Scientist: This site on a phage tail assembly protein mixes greasy methionines and aromatic rings with charged side chains, so a nanobody must cover nonpolar surface without stranding charges away from water.

The target is: MMADTVDFRLDYPVEFKGEKIEVLSFRRRKARDLVAMDAVKGDMAKTMAMYASMCGRPLPVIEDMDADDFERMVEATLPLMGKAAAVAAAVAERQAKEPASP

The starting nanobody is: QVQLVESGGGLVQAGDSLRLSCAASGRTSGLFSAGWFRQAPGKERERVASINLVIGSIDYADSVKGRFTISRDNAKRTLYLQMNTLKPEDTAVYYCAARYFFRDYYWGQGTQVTVSS

In silico complex, binder last:
């Protein structure tokens, strides 16, 4: 099986509404995860909202992660993003061919 | 961690085009953002164009929209800035930059772009 999920163990568990969260289970990024980003402003907040959607946890769980855990999570979940780098390049090329608004 | 090397700068006339390249080496996995910044004499370094490598969004400074295009070749680990319709106010040292989440930017050495009228 290709890497369709990642079970990510936190070095610093997050406590949320009385639950101690020690593992986040991420699935491959879907279109709904990108839509979840529309509920927030800013690149960092949008990225956190995407991760919350991918693991089915409320946004505050992601927001309360230790920073070192978050950085490890970003690296561990790269296989789940699909062609994120190719998508970024394709989006940049499409924007170059469209007129920019003054 | 990541190392960045720019090339492609030079002296051109207003209206000309240039393409800047930035070769990345070292650890490129886990990078959150990459982009181009510039610094003119006596001014603060400013963002020109950037890509969020996780979500894919691209952002340009208002002063370059429609003239500059950021792009990437993942196989070559190279970031590009296509600069069209250059103006004297685009004269600056251009820096390639990349960062991991919660980290400050790692910078290239910079490449001079000079646009004469």
């Amino acid at each position: 099986m290709m890497a369709d999920t990642v079970d990510f163990r936190l070095d610093y568990p997050v406590e949320f509404k009385g639950e101690k969260i020690e593992v986040l289970s991420f699935r491959r990024r879907k279109a709904r995860d990108l839509v979840a980003m529309d509920a927030v402003k800013g690149d960092m907040a949008k990225t956190m909202a995407m991760y919350a959607s991918m693991c089915g946890r409320p946004l505050p769980v992601i927001e309360d992660m230790d920073a070192d855990d978050f950085e490890r999570m970003v690296e561990a979940t790269l296989p789940l993003m699909g062609k994120a780098a190719a998508v970024a390049a394709a989006v940049a090329e499409r924007q170059a061919k469209e007129p920019a608004s003054p | 961690q990541v190392q960045l090397v720019e090339s492609g700068g030079g002296l051109v006339q207003a209206g000309d085009s240039l393409r800047l390249s930035c070769a990345a080496s070292g650890r490129t996995s886990g990078l959150f953002s990459a982009g181009w910044f510039r610094q003119a004499p006596g001014k603060e370094r400013e963002r020109v164009a950037s890509i969020n490598l996780v979500i894919g969004s691209i952002d340009y400074a208002d002063s370059v929209k429609g003239r500059f295009t950021i792009s990437r070749d993942n196989a070559k680990r190279t970031l590009y800035l296509q600069m069209n319709t250059l103006k004297p106010e685009d004269t600056a040292v251009y820096y390639c930059a990349a960062r991991y989440f919660f980290r400050d930017y790692y910078w290239g050495q910079g490449t001079q772009v000079t646009v004469s009228s």

Colleague: All structures and binding effects here are computed, not measured. Numbering runs sequentially along each chain, without an antibody scheme. Each round applies swaps to the best binder so far, the reference.

Scientist: What comes of S29K, I58T and F102W?

Colleague: In CDR1, S29 hydrogen-bonds to target E75. In CDR2, I58 touches target A92, and in CDR3, F102 covers target M44, M48, A67 and F70. The ranking is about level, so the reference stays. In a shifted pose, K29 meets target E75 and L78, T58 has no steady partner, and W102 loses F70. Gains and losses may cancel.

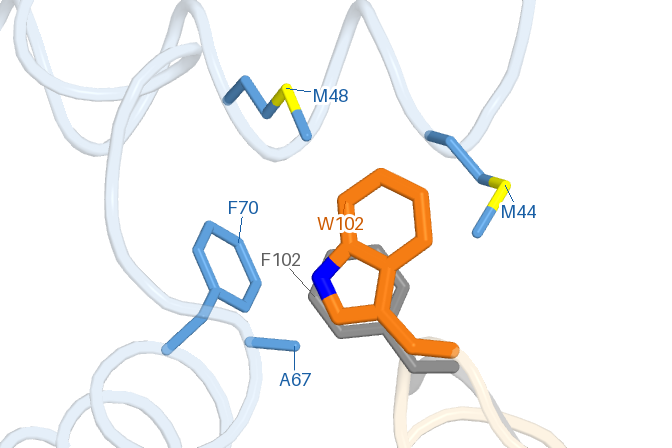
F102W beside target M44, M48, A67 and F70, with the old side chain gray, the new orange and the target blue. Only one of the repeated predictions is pictured each time, with dashes for its possible hydrogen bonds; some don't hold up in repeat predictions, and the text doesn't count them.

Scientist: And G30L with F32R, both in CDR1?

Colleague: G30 grazes target V74, E75 and L78, while F32 rests on target D43, M44 and T47. The pair ranks lower and is dropped. No reliable pose emerges, so contacts cannot explain it.

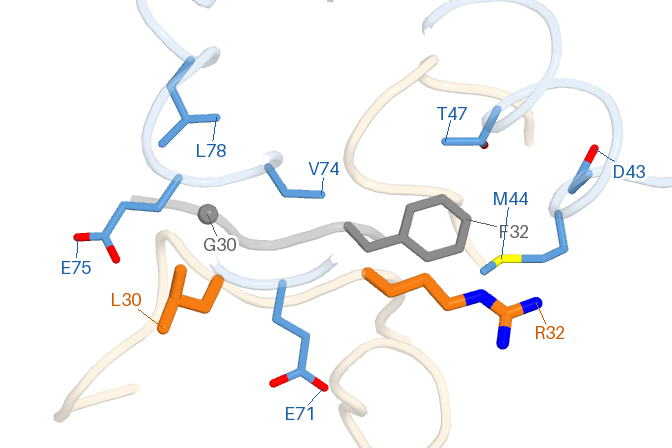
F32R and G30L, with target D43, M44, T47, V74, E75 and L78.

Scientist: What about V54Q and I55F in CDR2, plus F102Y?

Colleague: V54 touches target T47 and makes a backbone hydrogen bond with target R29. I55 meets target M37 and M50, and F102 covers its nonpolar patch. Computed binding goes down. The pose is uncertain, though added bulk or polarity may suit these surfaces poorly.

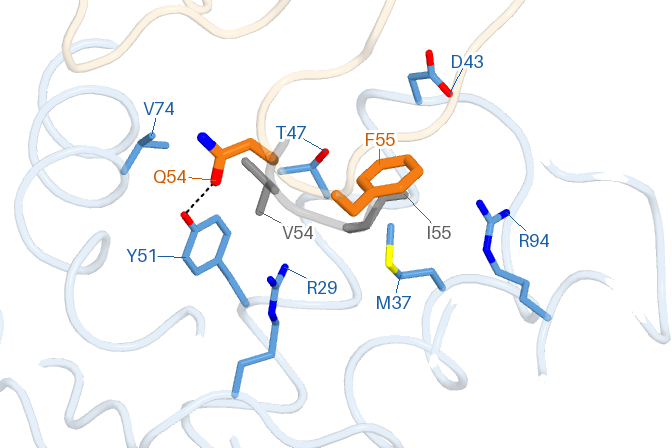
I55F and V54Q, with target R29, M37, T47 and Y51.

Scientist: How do Y100H and F101G fare in CDR3?

Colleague: Y100 lies against target E71, and F101 against target M44, T47, M48 and F70. This design ranks higher and becomes the reference. H100 keeps E71, while G101 only brushes M44 and F70. The binder shifts, bringing its F32 onto target F70 and its I55 onto target T47. Removing bulk may let these neighbours settle in.

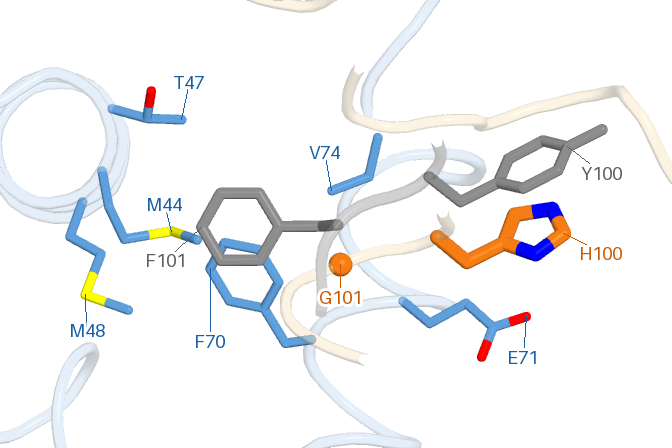
F101G and Y100H, with target M44, T47, M48, F70 and E71.

Scientist: What happens with S29Y and F102S?

Colleague: S29 hydrogen-bonds to target E75, and F102 now covers target M44, A67 and F70. The result is a far poorer predicted binder, without a dependable pose. Losing the ring at 102 is a plausible cause, but it isn't isolated.

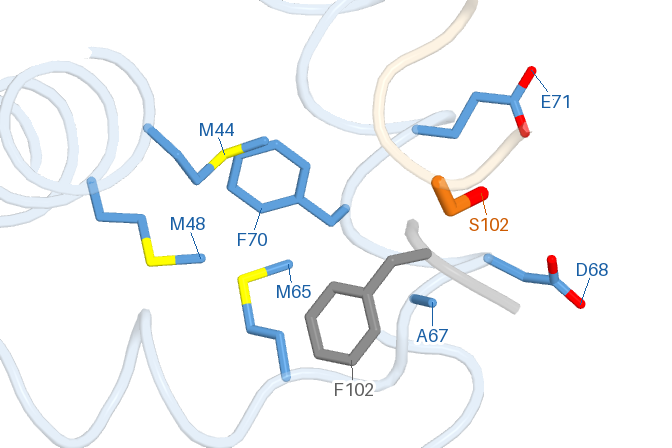
F102S, with target M44, M48, A67 and F70.

Scientist: And S29R, F32Y and I58L?

Colleague: S29 meets target E75, F32 touches target M44, T47 and F70, and I58 now lacks a steady partner. Computed binding goes up, and all three swaps carry forward. In an adjusted pose, binder R29 forms a salt bridge with E75 and reaches target L78. Y32 keeps the ring contacts and hydrogen-bonds to T47, while L58 skims target Q95. The new polar bonds probably help because they come without sacrificing packing.

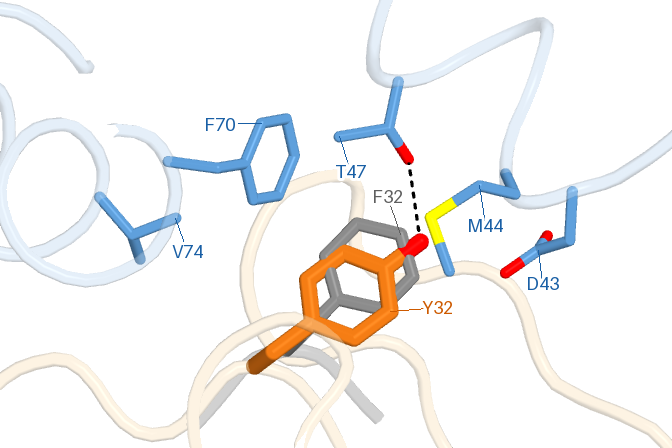
F32Y, with target D43, M44, T47 and F70.

Scientist: What do G56L, F102W and R103I do?

Colleague: G56 in CDR2 grazes target A88, F102 covers its patch, and R103 in CDR3 forms salt bridges with target D68 and E71. These swaps are expected to hurt badly. The pose is unreliable, but isoleucine cannot pair with those acids, which may contribute.

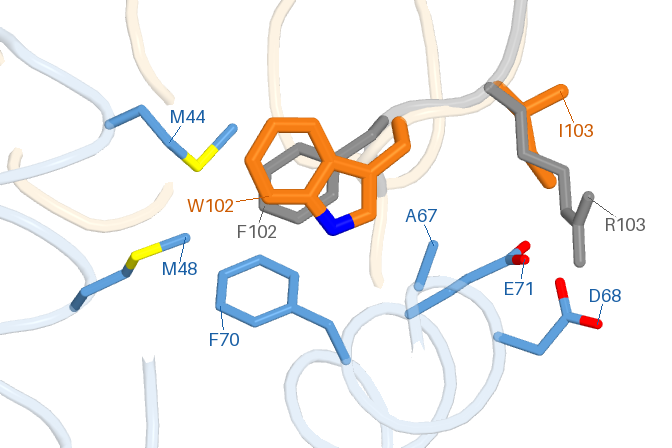
F102W and R103I, with target M44, A67, D68, F70 and E71.

Scientist: How about G30A with Y32R?

Colleague: G30 lies lightly against target V74, E75 and L78, and Y32 engages target M44, T47 and F70. The design ranks far lower. As the pose moves, A30 touches E75, R32 keeps only M44, and binder R103 loses target D68. Arginine seems a poor substitute for the ring, and even alanine may crowd position 30.

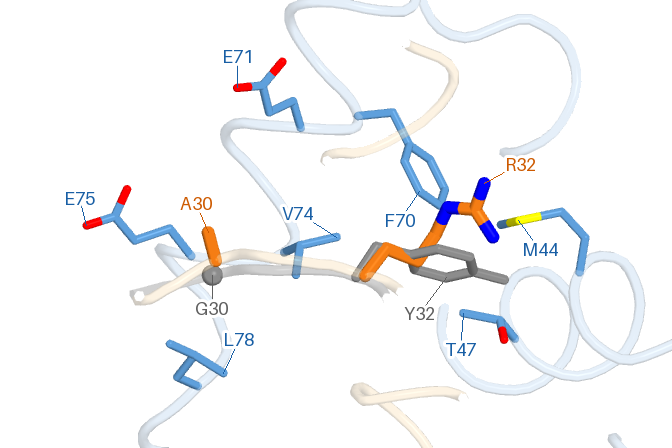
Y32R and G30A, with target M44, T47, F70, V74, E75 and L78.

Scientist: And binder swaps R29K, V54L and G101K?

Colleague: Binder R29 engages target E75 and L78, V54 touches target T47 and Y51, and G101 brushes target F70 and E71. Computed binding drops sharply. With no trustworthy pose, the cause remains open.

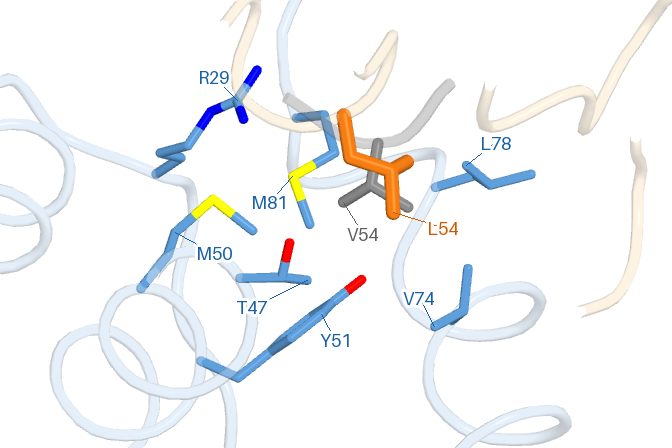
V54L, with target R29, T47, M50 and Y51.

Scientist: What follows from G56T, L58I and G101V?

Colleague: The old residues make only glancing contacts: G56 with target A88, L58 with target Q95, and G101 with target F70 and E71. This is a better predicted binder and the new reference. V101 sits against F70 and E71, while T56 and I58 have no steady partners. Binder I55 gains target D43 and K46, although binder N52 loses hydrogen bonds to target D43 and T47, and binder V54 leaves T47. Valine may fill space that glycine leaves empty, without phenylalanine's bulk.

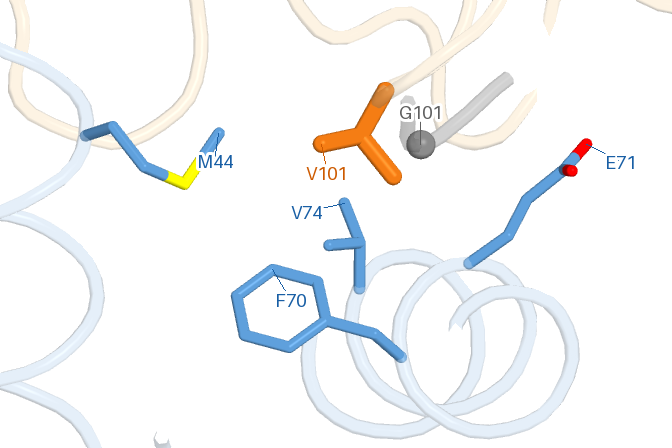
G101V, with target M44, F70, E71 and V74.

Scientist: What about R27K, Y32E and D59R?

Colleague: R27 in CDR1 pairs with target E71, Y32 engages target M44 and T47, and D59 in CDR2 has no steady contact. The combination ranks much lower. The binder shifts, and its K27 and E32 both disengage. A new salt bridge from R59 to target D43 apparently cannot compensate.

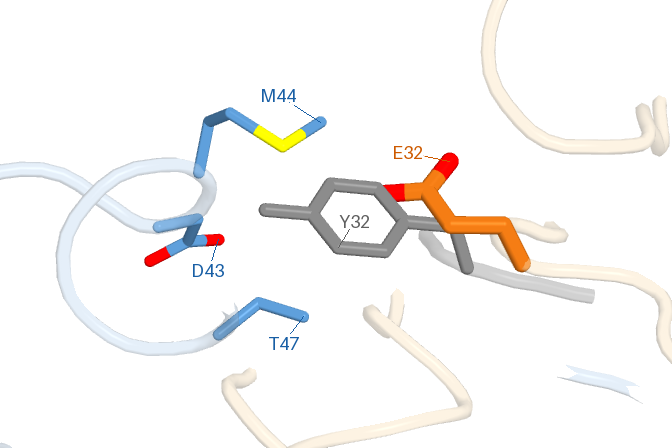
Y32E, with target D43, M44 and T47.

Scientist: And G30M with T56L?

Colleague: G30 skims target V74, E75 and L78, while T56 has no regular partner. Computed binding goes far down. M30 presses on target E71 and E75, and L56 stays unengaged. Binder Y32 gains a hydrogen bond to the target's D43 backbone, but binder R29 loses L78. Bulk at 30 may force this shift in pose.

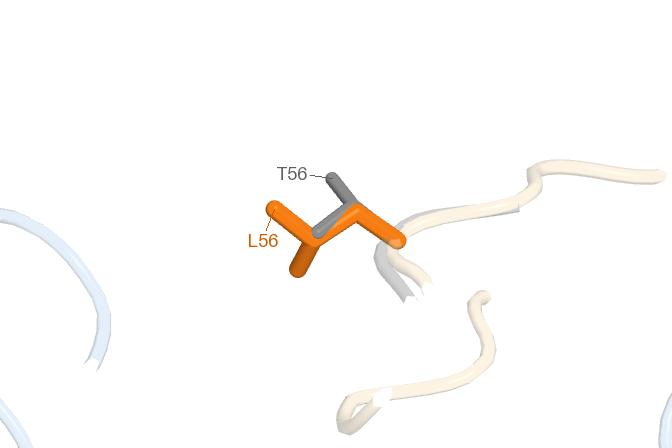
T56L, with the old binder laid onto the new pose and no target residue close enough to draw.

Scientist: How does the round with S57G and F102Y go?

Colleague: S57 in CDR2 hydrogen-bonds to target D43, and F102 covers target M44, A67 and F70. It yields a much poorer predicted binder. Y102 keeps those contacts and binder V101 gains M44, but G57 loses the bond. That loss, or a hydroxyl on a nonpolar patch, could be responsible.

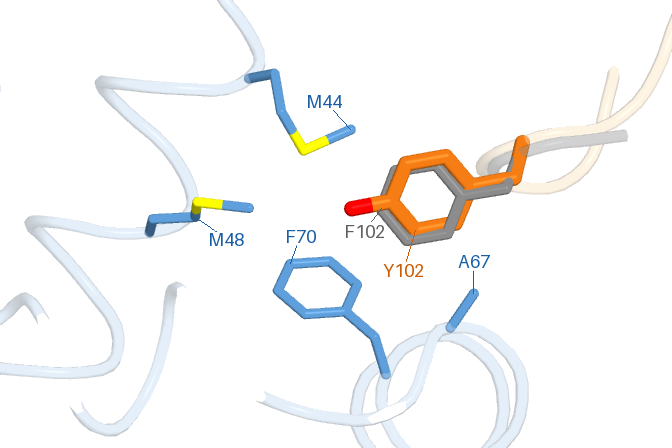
F102Y, with target M44, M48, A67 and F70.

Scientist: What if the binder takes R29S, Y32F and T56G?

Colleague: Binder R29 holds target E75 and L78, Y32 engages target M44 and T47, and T56 is unengaged. These reversions are expected to hurt. S29 trades the salt bridge for a hydrogen bond, F32 keeps its packing without bonding to T47, and G56 grazes target A88. Binder N52 and V54 regain T47, while binder I55 loses target D43 and K46. This suggests the charge and hydroxyl matter, without separating them.

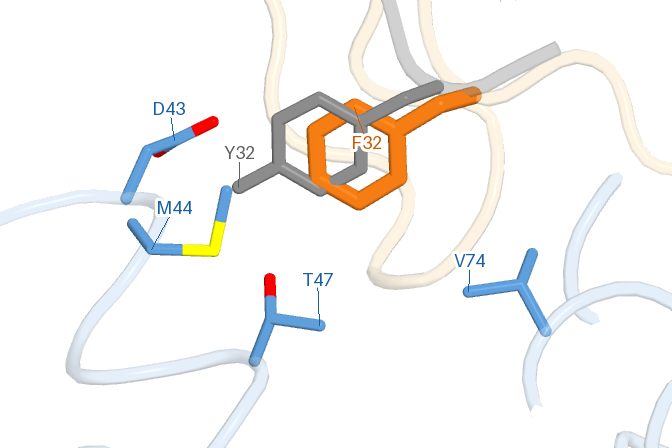
Y32F, with target D43, M44, T47 and V74.

Scientist: And Y32A with I51V?

Colleague: Y32 sits on target M44 and T47, whereas I51 in CDR2 has no steady target contact. The pair ranks far lower. Neither new residue engages the target, which points to the missing tyrosine, though V51 could alter the nanobody's own packing.

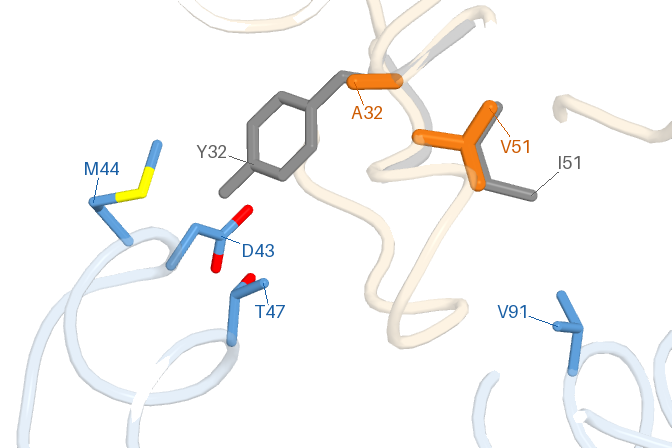
Y32A and I51V, with target D43, M44, T47 and V91.

Scientist: What about binder swaps R29S, Y32L and F102Y?

Colleague: Binder R29 meets target E75 and L78, Y32 meets target M44 and T47, and F102 covers target M44, A67 and F70. Computed binding falls steeply. No pose is firm enough to show why.

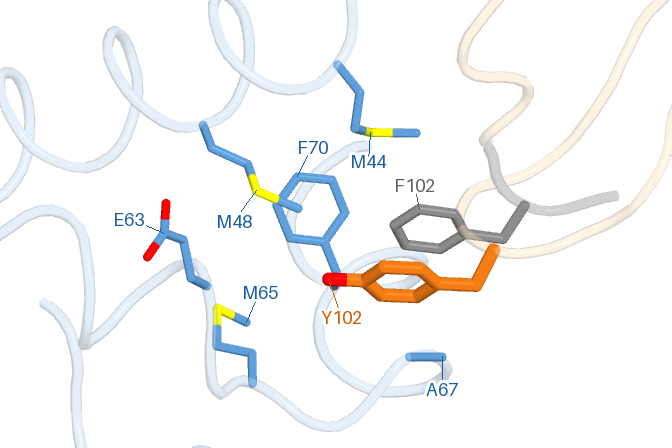
F102Y, with target M44, M48, M65, A67 and F70.

Scientist: And R27F, G30R and S57R?

Colleague: R27 pairs with target E71, G30 grazes target V74, E75 and L78, and S57 bonds to target D43. This design ranks much lower. R30 gains packing and a backbone hydrogen bond at E75, but F27 disengages and R57 approaches target K46, also positive. The shifted binder gains other hydrogen bonds to D43, yet its D59 nears that acid and its R103 loses target D68. Repulsion and lost salt bridges probably outweigh the gains.

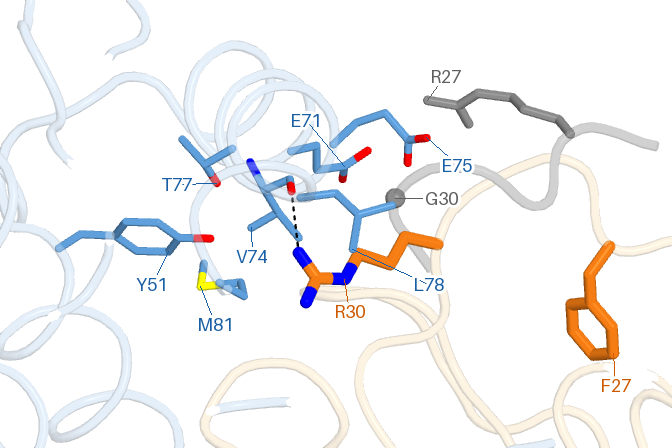
G30R and R27F, with target E71, V74, E75 and L78.

Scientist: Which design is best overall?

Colleague: The reference from round ten, carrying S29R, F32Y, G56T, Y100H and F101V. It ranks far higher than the start, and its interface is confidently predicted.

Its sequence is: QVQLVESGGGLVQAGDSLRLSCAASGRTRGLYSAGWFRQAPGKERERVASINLVITSIDYADSVKGRFTISRDNAKRTLYLQMNTLKPEDTAVYYCAARHVFRDYYWGQGTQVTVSS

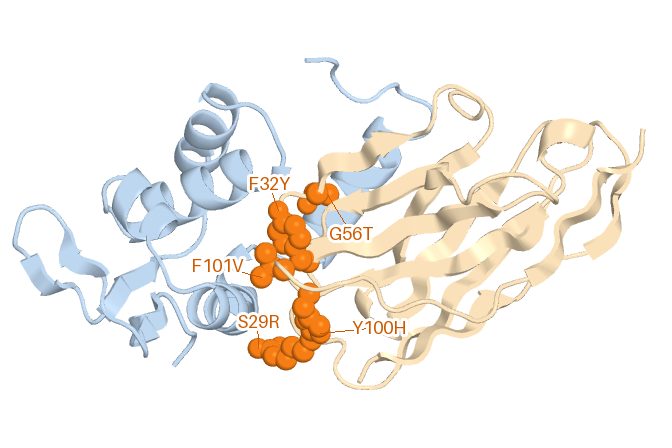
The final complex, with the target pale blue, the binder pale orange and side chains that differ from the start as orange spheres.

Scientist: So what does this target want from a binder?

Colleague: The predictions favor nonpolar packing flanked by complementary charges, though grouped swaps make each assignment an inference. Binder arginines at 27, 29 and 103 answer target D68, E71 and E75. Tyrosine at 32 covers target M44 while bonding to target T47. Beside binder H100, a compact valine at 101 and phenylalanine at 102 suit the surface around target F70. In CDR2, V54 and I55 supply packing, and S57 bonds to target D43.

The predictions disfavor designs that enlarge binder G30, remove the ring at 32, put serine or tyrosine at 102, or bring positive charge near target K46.